Reworking a nanobody against a PIN domain nuclease

The starting design was a 123-residue nanobody modelled against a PIN domain nuclease from a Bacteroidota/Chlorobiota toxin-antitoxin system.

Target sequence: MPFLLDTHTFIWFINGDPNLPKGVIKEIQSLKNQCFISIASIWEIAIKSKLGKLSFSGGFDKLEEFLTENQIEILPITFNHIQTLNELDFQHRDPFDRILIAQGISEKITILTMDQNFKLYNVTVLW

Starting nanobody: QVQLVESGGGLVQAGGSLRLSCAASGRTVSDLAVAWFRQAPGKEREFVAAVNRSDKTLYADSVKGRFTISRDNAKNTVFLQMNSLKPEDTAVYYCAAQISAIDVDEESEYRYWGQGTQVTVSS

Predicted structure:
């Protein structure tokens, strides 16, 4: 089953953060599941790491190794994702959440996120 | 399971200095993002300074150059050195911590909070 991790879920996974529920860890680690991280989340991490807002184990230059070791694929942004994004309501979301929601809708991928506000959109969430 | 105890607050004249301490227990301070927030009477709580798990620091524009956040792993303590204090720095200062934060300057990122320590800067 394909899953798209949001940025918090991914960072909690890398850091071994107990905020990440055991059930979500099991889904990420299962060979039956295909896990993705959006290129938008990688961009968010790069920005926030440089600004000193975010850090994680091994630093940014080890990120590709983490992805490979954990079989997490990067999901690129396509024009169709941007078309879906352009149709979303402008209610309140930061741009990184909005593109994740758009990708989840467009690709019909379940998003692993603690943020229940994602349920306001036509996207499936798991937590 | 993470407990934070602030100390070092008090009354100081403008231009003076204070050093706040945030002693952590339950977890090694090197495994935490730690931040200071402050709340003046009648105002919203605002970000002051943070140190992330990689020892990178971030400061609010209003305190940059005057305040320095640091971590002492041997004492399991984070410090806020406050120099050139101004009356507008008068507030209750709160220490906050989280294991993994992606926005260390956002108070909603922090699970663990101290009870606060009063800093009063007289003119």

The nanobody sat mainly on its CDR3 loop. Its I102 lay against target T7, H8, I11 and L54, V104 paired backbones with target K53, and D103 and D105 formed salt bridges with target K48 and K53, respectively. Alongside, CDR2 met the target loop around G52 and S55. Numbering is sequential along each chain rather than by an antibody scheme.

All structures and binding changes here were computed from a model of each interface, not measured. Each design was built on, and compared with, the best so far, called the baseline.

1. V104D was strongly disfavored by the calculation. Valine had rested against target K53 while their backbones hydrogen-bonded, and with aspartate the model found no reliable placement for the nanobody. An acid beside a lysine looks attractive, but this spot probably needs a nonpolar surface against the lysine's carbon chain.

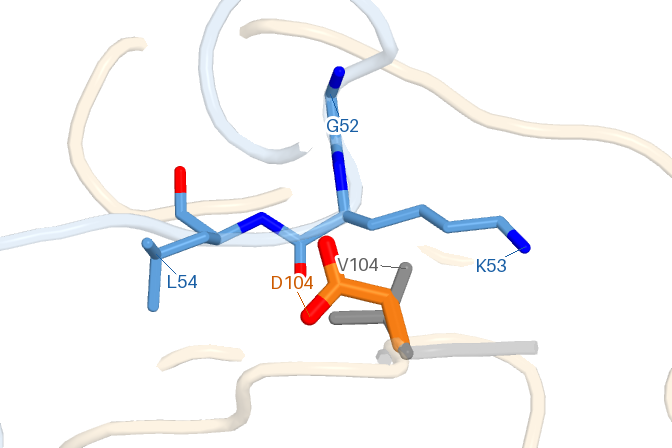
V104D beside target G52, K53 and L54, with the old side chain gray, the new one orange and target residues blue. Only one of the repeated predictions is pictured each time, with dashes for its possible hydrogen bonds; the text follows the consensus of the predictions, so the two can differ.

2. N52Q/S100Y was expected to hurt binding badly. Binder N52 had hydrogen-bonded to the backbone of target G52, and binder S100 to target N15 and D17. No convincing complex remained. Tyrosine may be too large for the serine's polar niche, though neither swap was tested alone.

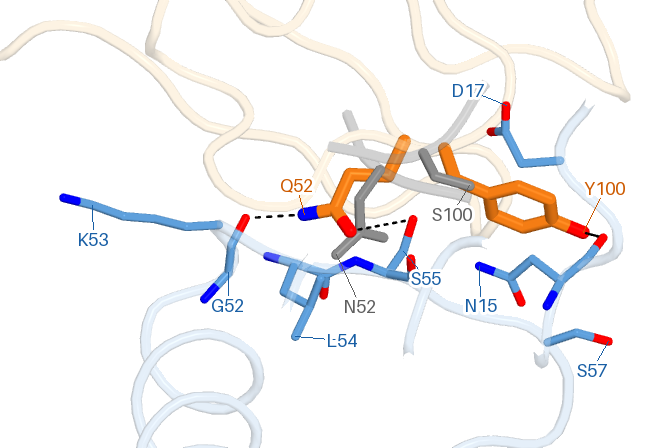
N52Q/S100Y with target N15, D17, G52 and S55.

3. The calculation also came down heavily against N52L/V104W. Leucine lacks the amide that had bonded to target G52, and tryptophan is much bulkier than the valine that had touched target K53. Either could explain why the nanobody's position became uncertain.

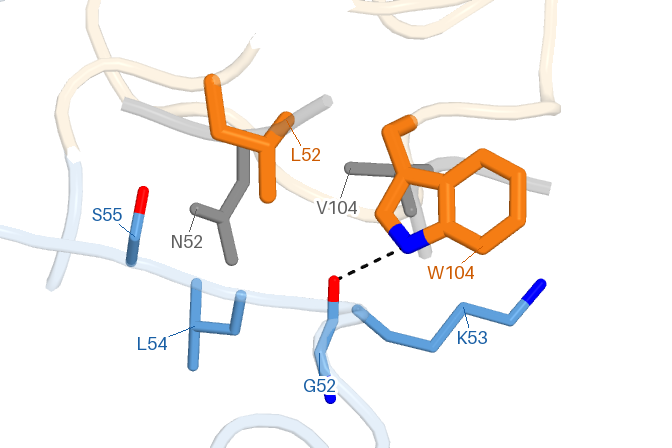
N52L/V104W along target G52, K53, L54 and S55.

4. K56R/I99V left predicted binding about the same and was not kept. Arginine preserved the lysine's contacts with target S49 and G52 and added a hydrogen bond to the backbone of target K50. Valine touched target D17 and P18 just as isoleucine had, so both conservative swaps largely reproduced the old interface.

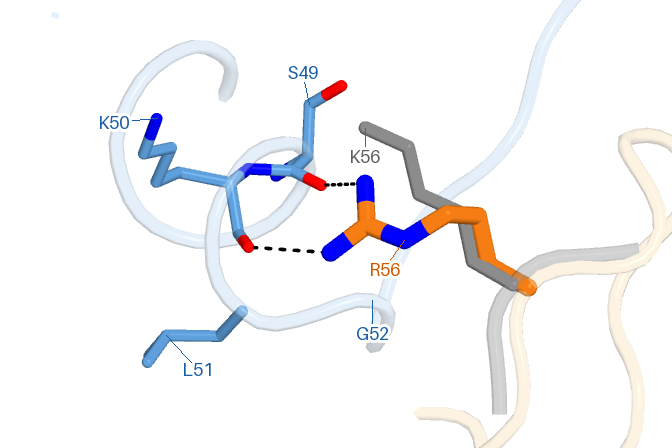
K56R near target S49, K50, L51 and G52.

5. R53I/L58F was disfavored. Binder R53 had touched target N15 and made a backbone hydrogen bond to target S55, while binder L58 leaned on target K53. The new pose was too uncertain to show whether losing the long polar side chain or adding the ring mattered more.

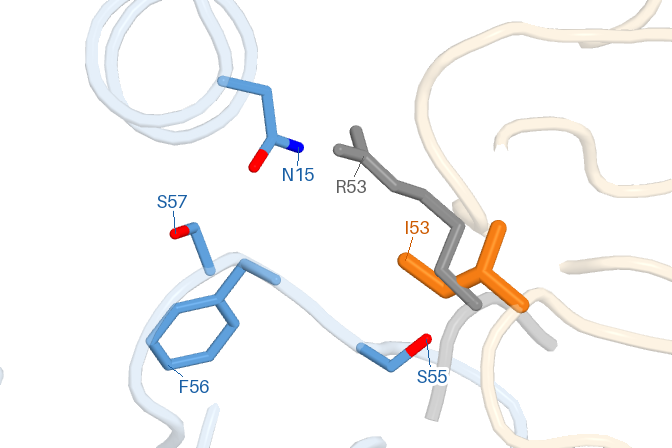
R53I with target N15, S55, F56 and S57.

6. L58W alone was expected to hurt a great deal. Leucine had fitted against target K53, whereas tryptophan gave no dependable pose. Together with the previous design, this suggested little room for an aromatic ring here.

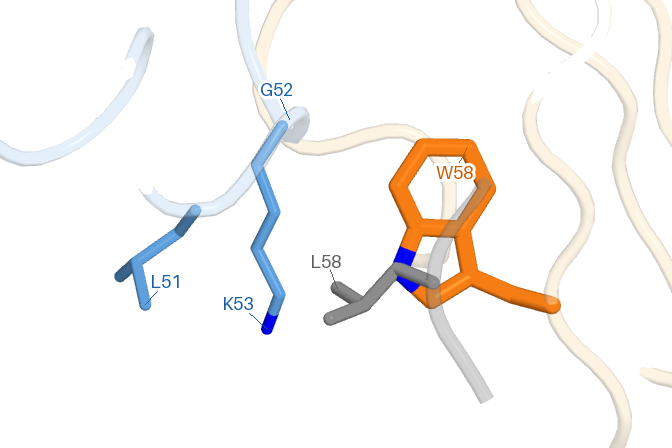
L58W beside target L51, G52 and K53.

7. I102T/V104D was heavily disfavored. The swaps put polar groups where binder I102 had met the patch around target I11 and binder V104 had met target K53, and the model could not settle on a complex. V104D had been very damaging alone, so the threonine's effect remained unknown.

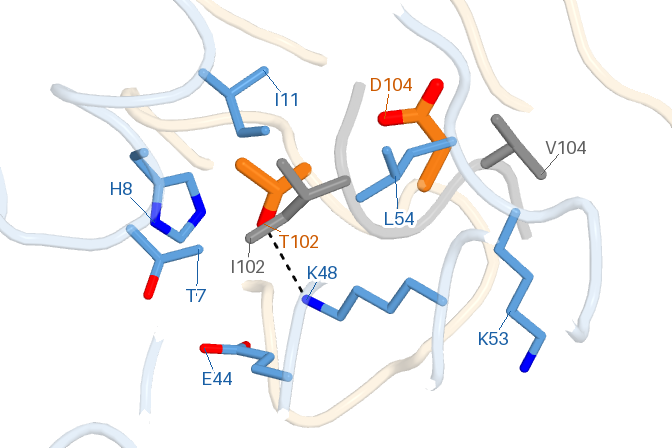
I102T/V104D with target T7, H8, I11, K53 and L54.

8. D55G/R111D was favored by the calculation and became the baseline. Binder position 55 had no stable target contact before or after. D111 kept the arginine's hydrogen bond to target N19, despite lying near the similarly charged target D17. Elsewhere, binder A101 gained backbone pairing with target S55 and binder R53 a hydrogen bond to target N15, while some packing was lost. The loops may have settled differently, but neither swap could be credited alone.

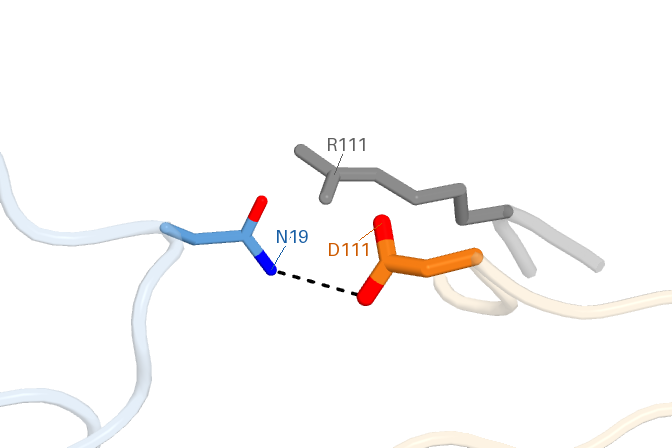
R111D next to target N19.

9. A101V was expected to hurt. Valine retained the alanine's contacts with target S55 and reached target L54 too, but binder N52 lost its packing against S55. The branched side chain may have nudged its neighbors out of place.

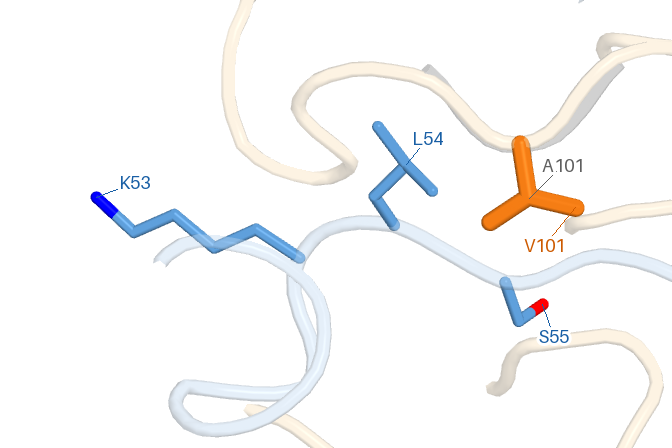
A101V against target K53, L54 and S55.

10. S54D/K56G was expected to help, and both swaps were carried forward. Binder position 54 went from grazing target S55 to grazing S55 and F56. Glycine gave up the lysine's hydrogen bond to the target K50 backbone and its contact with target G52. These contacts did not explain the gain, though a less positive CDR2 might suit this lysine-rich stretch of the target.

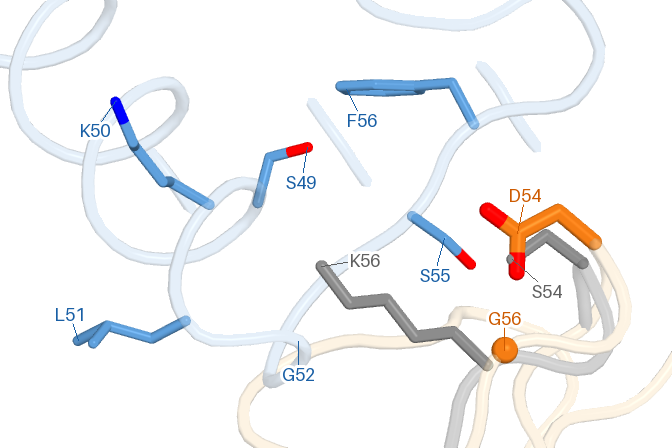
S54D/K56G with target K50, G52, S55 and F56.

11. The calculation disfavored D105S/Y112D. Serine only brushed target K53, where aspartate had made a salt bridge, and binder position 112 lost its faint contact with target P18. Binder D103 also lost its salt bridge to target K48 and its backbone pairing with K53. Weaker charge pairing was a plausible cause, although the swaps were not separated.

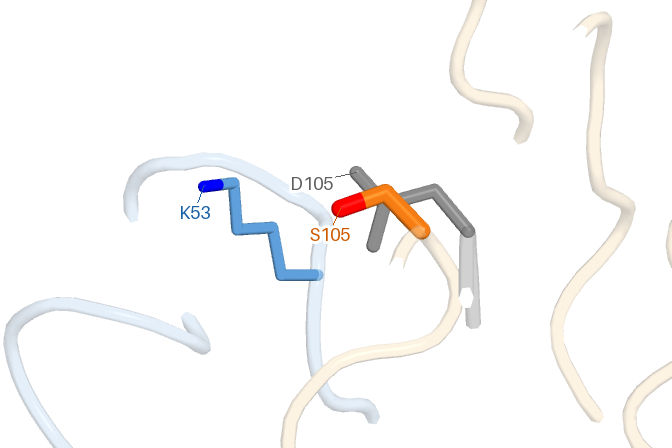
D105S beside target K53.

12. N52E/D105L was expected to hurt severely, and it yielded no trustworthy pose. Leucine could not replace the aspartate's salt bridge to target K53, and glutamate could not donate the asparagine's hydrogen bond to the target G52 backbone. Either loss may have contributed.

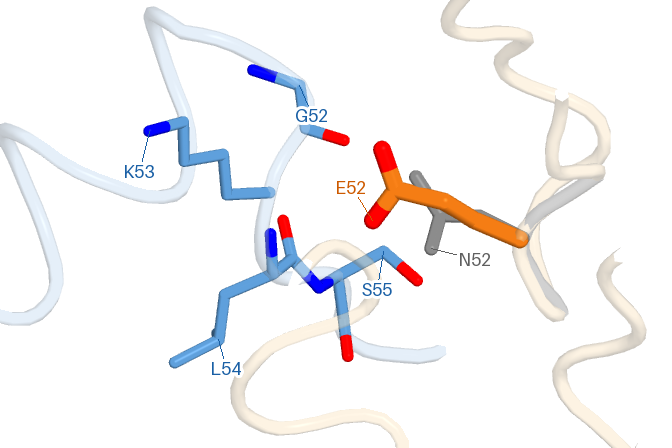
N52E, laid onto the earlier design's pose, near target G52, K53, L54 and S55.

13. V34T made essentially no difference to the calculation, so the baseline stayed. Neither valine nor the similarly shaped threonine made lasting contact with the target from this CDR1 position.

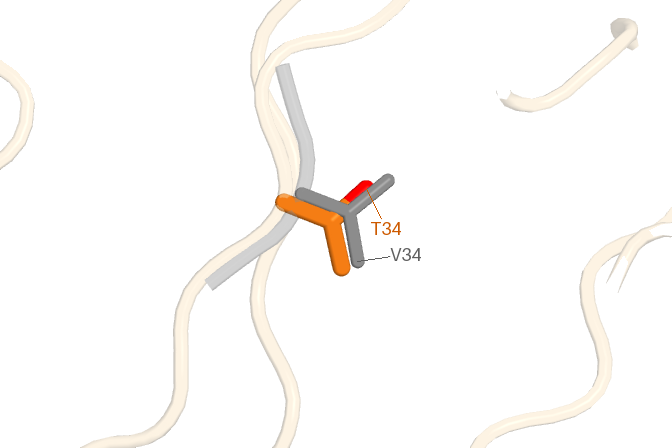
V34T, with no target residue close enough to draw.

14. I102W was strongly disfavored. In the baseline, isoleucine touched target H8, I11 and W12. Tryptophan spread across target T7, H8, I11, E44, K48 and L54, while binder E109 lost its packing on H8. Touching more of the target was no advantage, perhaps because the large ring crowded the site and its charged neighbors.

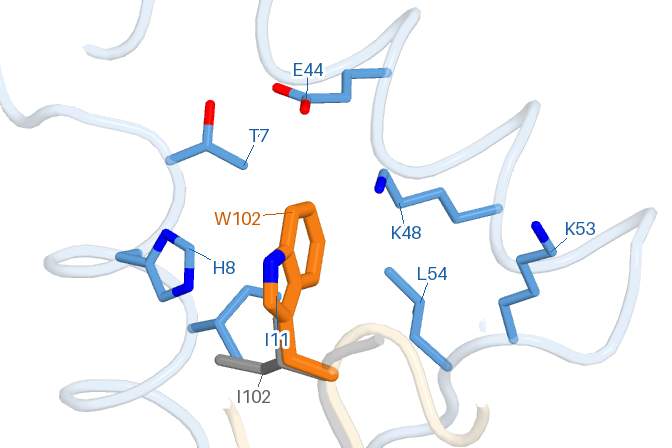
I102W among target T7, H8, I11, E44, K48 and L54.

15. The calculation favored N52G, which joined the baseline. Asparagine had bonded to the target G52 backbone and rested on target S55, whereas glycine only skimmed S55. Binder R53 also lost its hydrogen bond to target N15. The contacts offered no explanation, but glycine may have let CDR2 adopt a more comfortable shape.

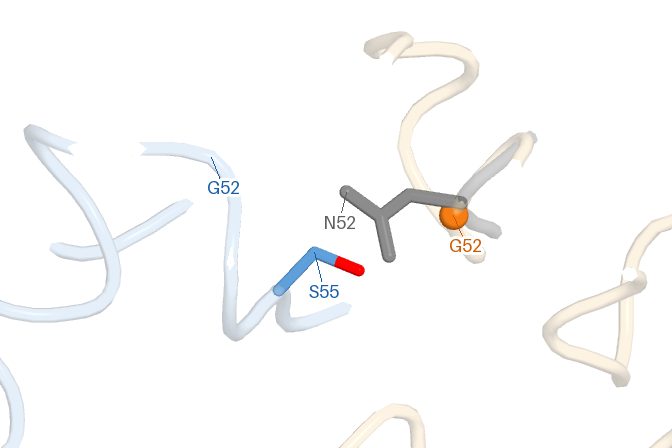
Binder N52G near target G52 and S55.

16. I102G/V104F was expected to hurt greatly. Glycine removed the side chain that had covered target H8 and I11, and phenylalanine added bulk where valine had met target K53. The nanobody could no longer be placed reliably, consistent with a need for medium-sized nonpolar residues at one or both positions.

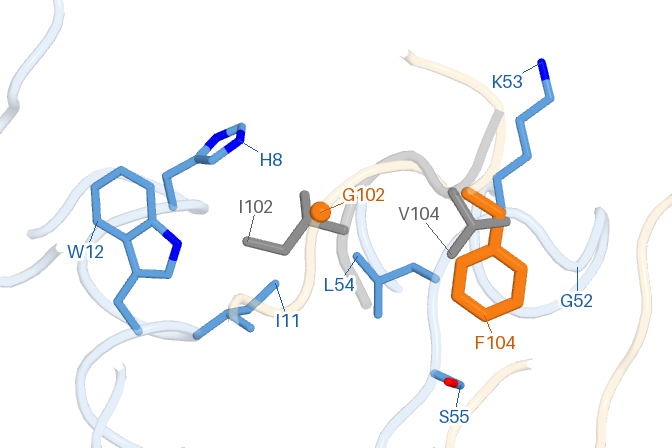
I102G/V104F, laid onto the earlier design's pose, with target H8, I11, W12 and K53.

17. G52T/I99V was disfavored and was dropped. Threonine added a hydrogen bond and packing at target S55, but binder R53 and D54 lost their contacts with that residue. Valine kept target P18 and also touched D17. Since I99V had appeared in a neutral design earlier, threonine was the likelier cause, though this was not isolated.

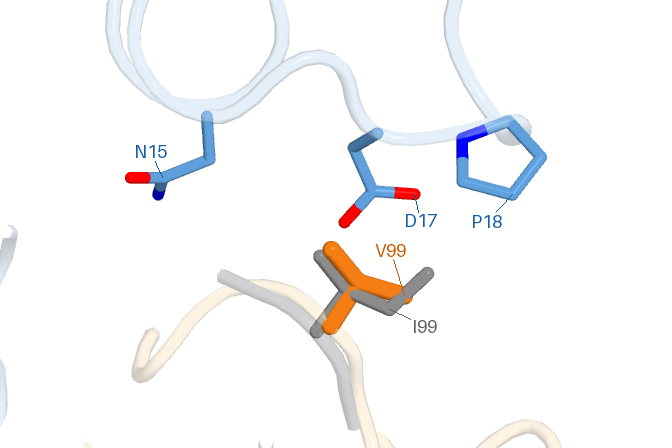
I99V beside target N15, D17 and P18.

The best design overall was design 15, carrying N52G/S54D/D55G/K56G/R111D. The calculation favored it by a wide margin over the start and placed its interface with confidence.

Final nanobody: QVQLVESGGGLVQAGGSLRLSCAASGRTVSDLAVAWFRQAPGKEREFVAAVGRDGGTLYADSVKGRFTISRDNAKNTVFLQMNSLKPEDTAVYYCAAQISAIDVDEESEYDYWGQGTQVTVSS

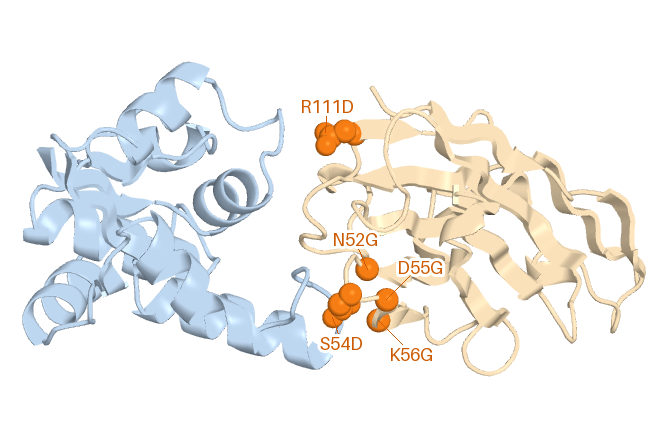
The final complex, with the target pale blue, the binder pale orange and side chains that differ from the start as orange spheres.

For this target, the predictions favor a CDR3 that pairs its backbone with the target loop, through binder A101 at target S55 and binder D103 and V104 at target K53. Nonpolar side chains should be modest in size: alanine at 101, isoleucine at 102 against target H8 and I11, and valine at 104 against target K53.

Around that core, the favored designs kept acidic D103 and D105 for target K48 and K53, and a small polar S100 for target N15 and D17. Binder E109 and D111 added hydrogen bonds to target H8 and N19, respectively. These roles rest on modelled contacts and paired swaps, so they are less certain.

In CDR2, the predictions favor glycine at 52 and, as a group, a glycine-rich, less positive loop that keeps R53 and D54 on target S55. They argue against tryptophan at 58 or 102, aspartate at 104, extra bulk at 101 and, more tentatively, giving up the acid at 105.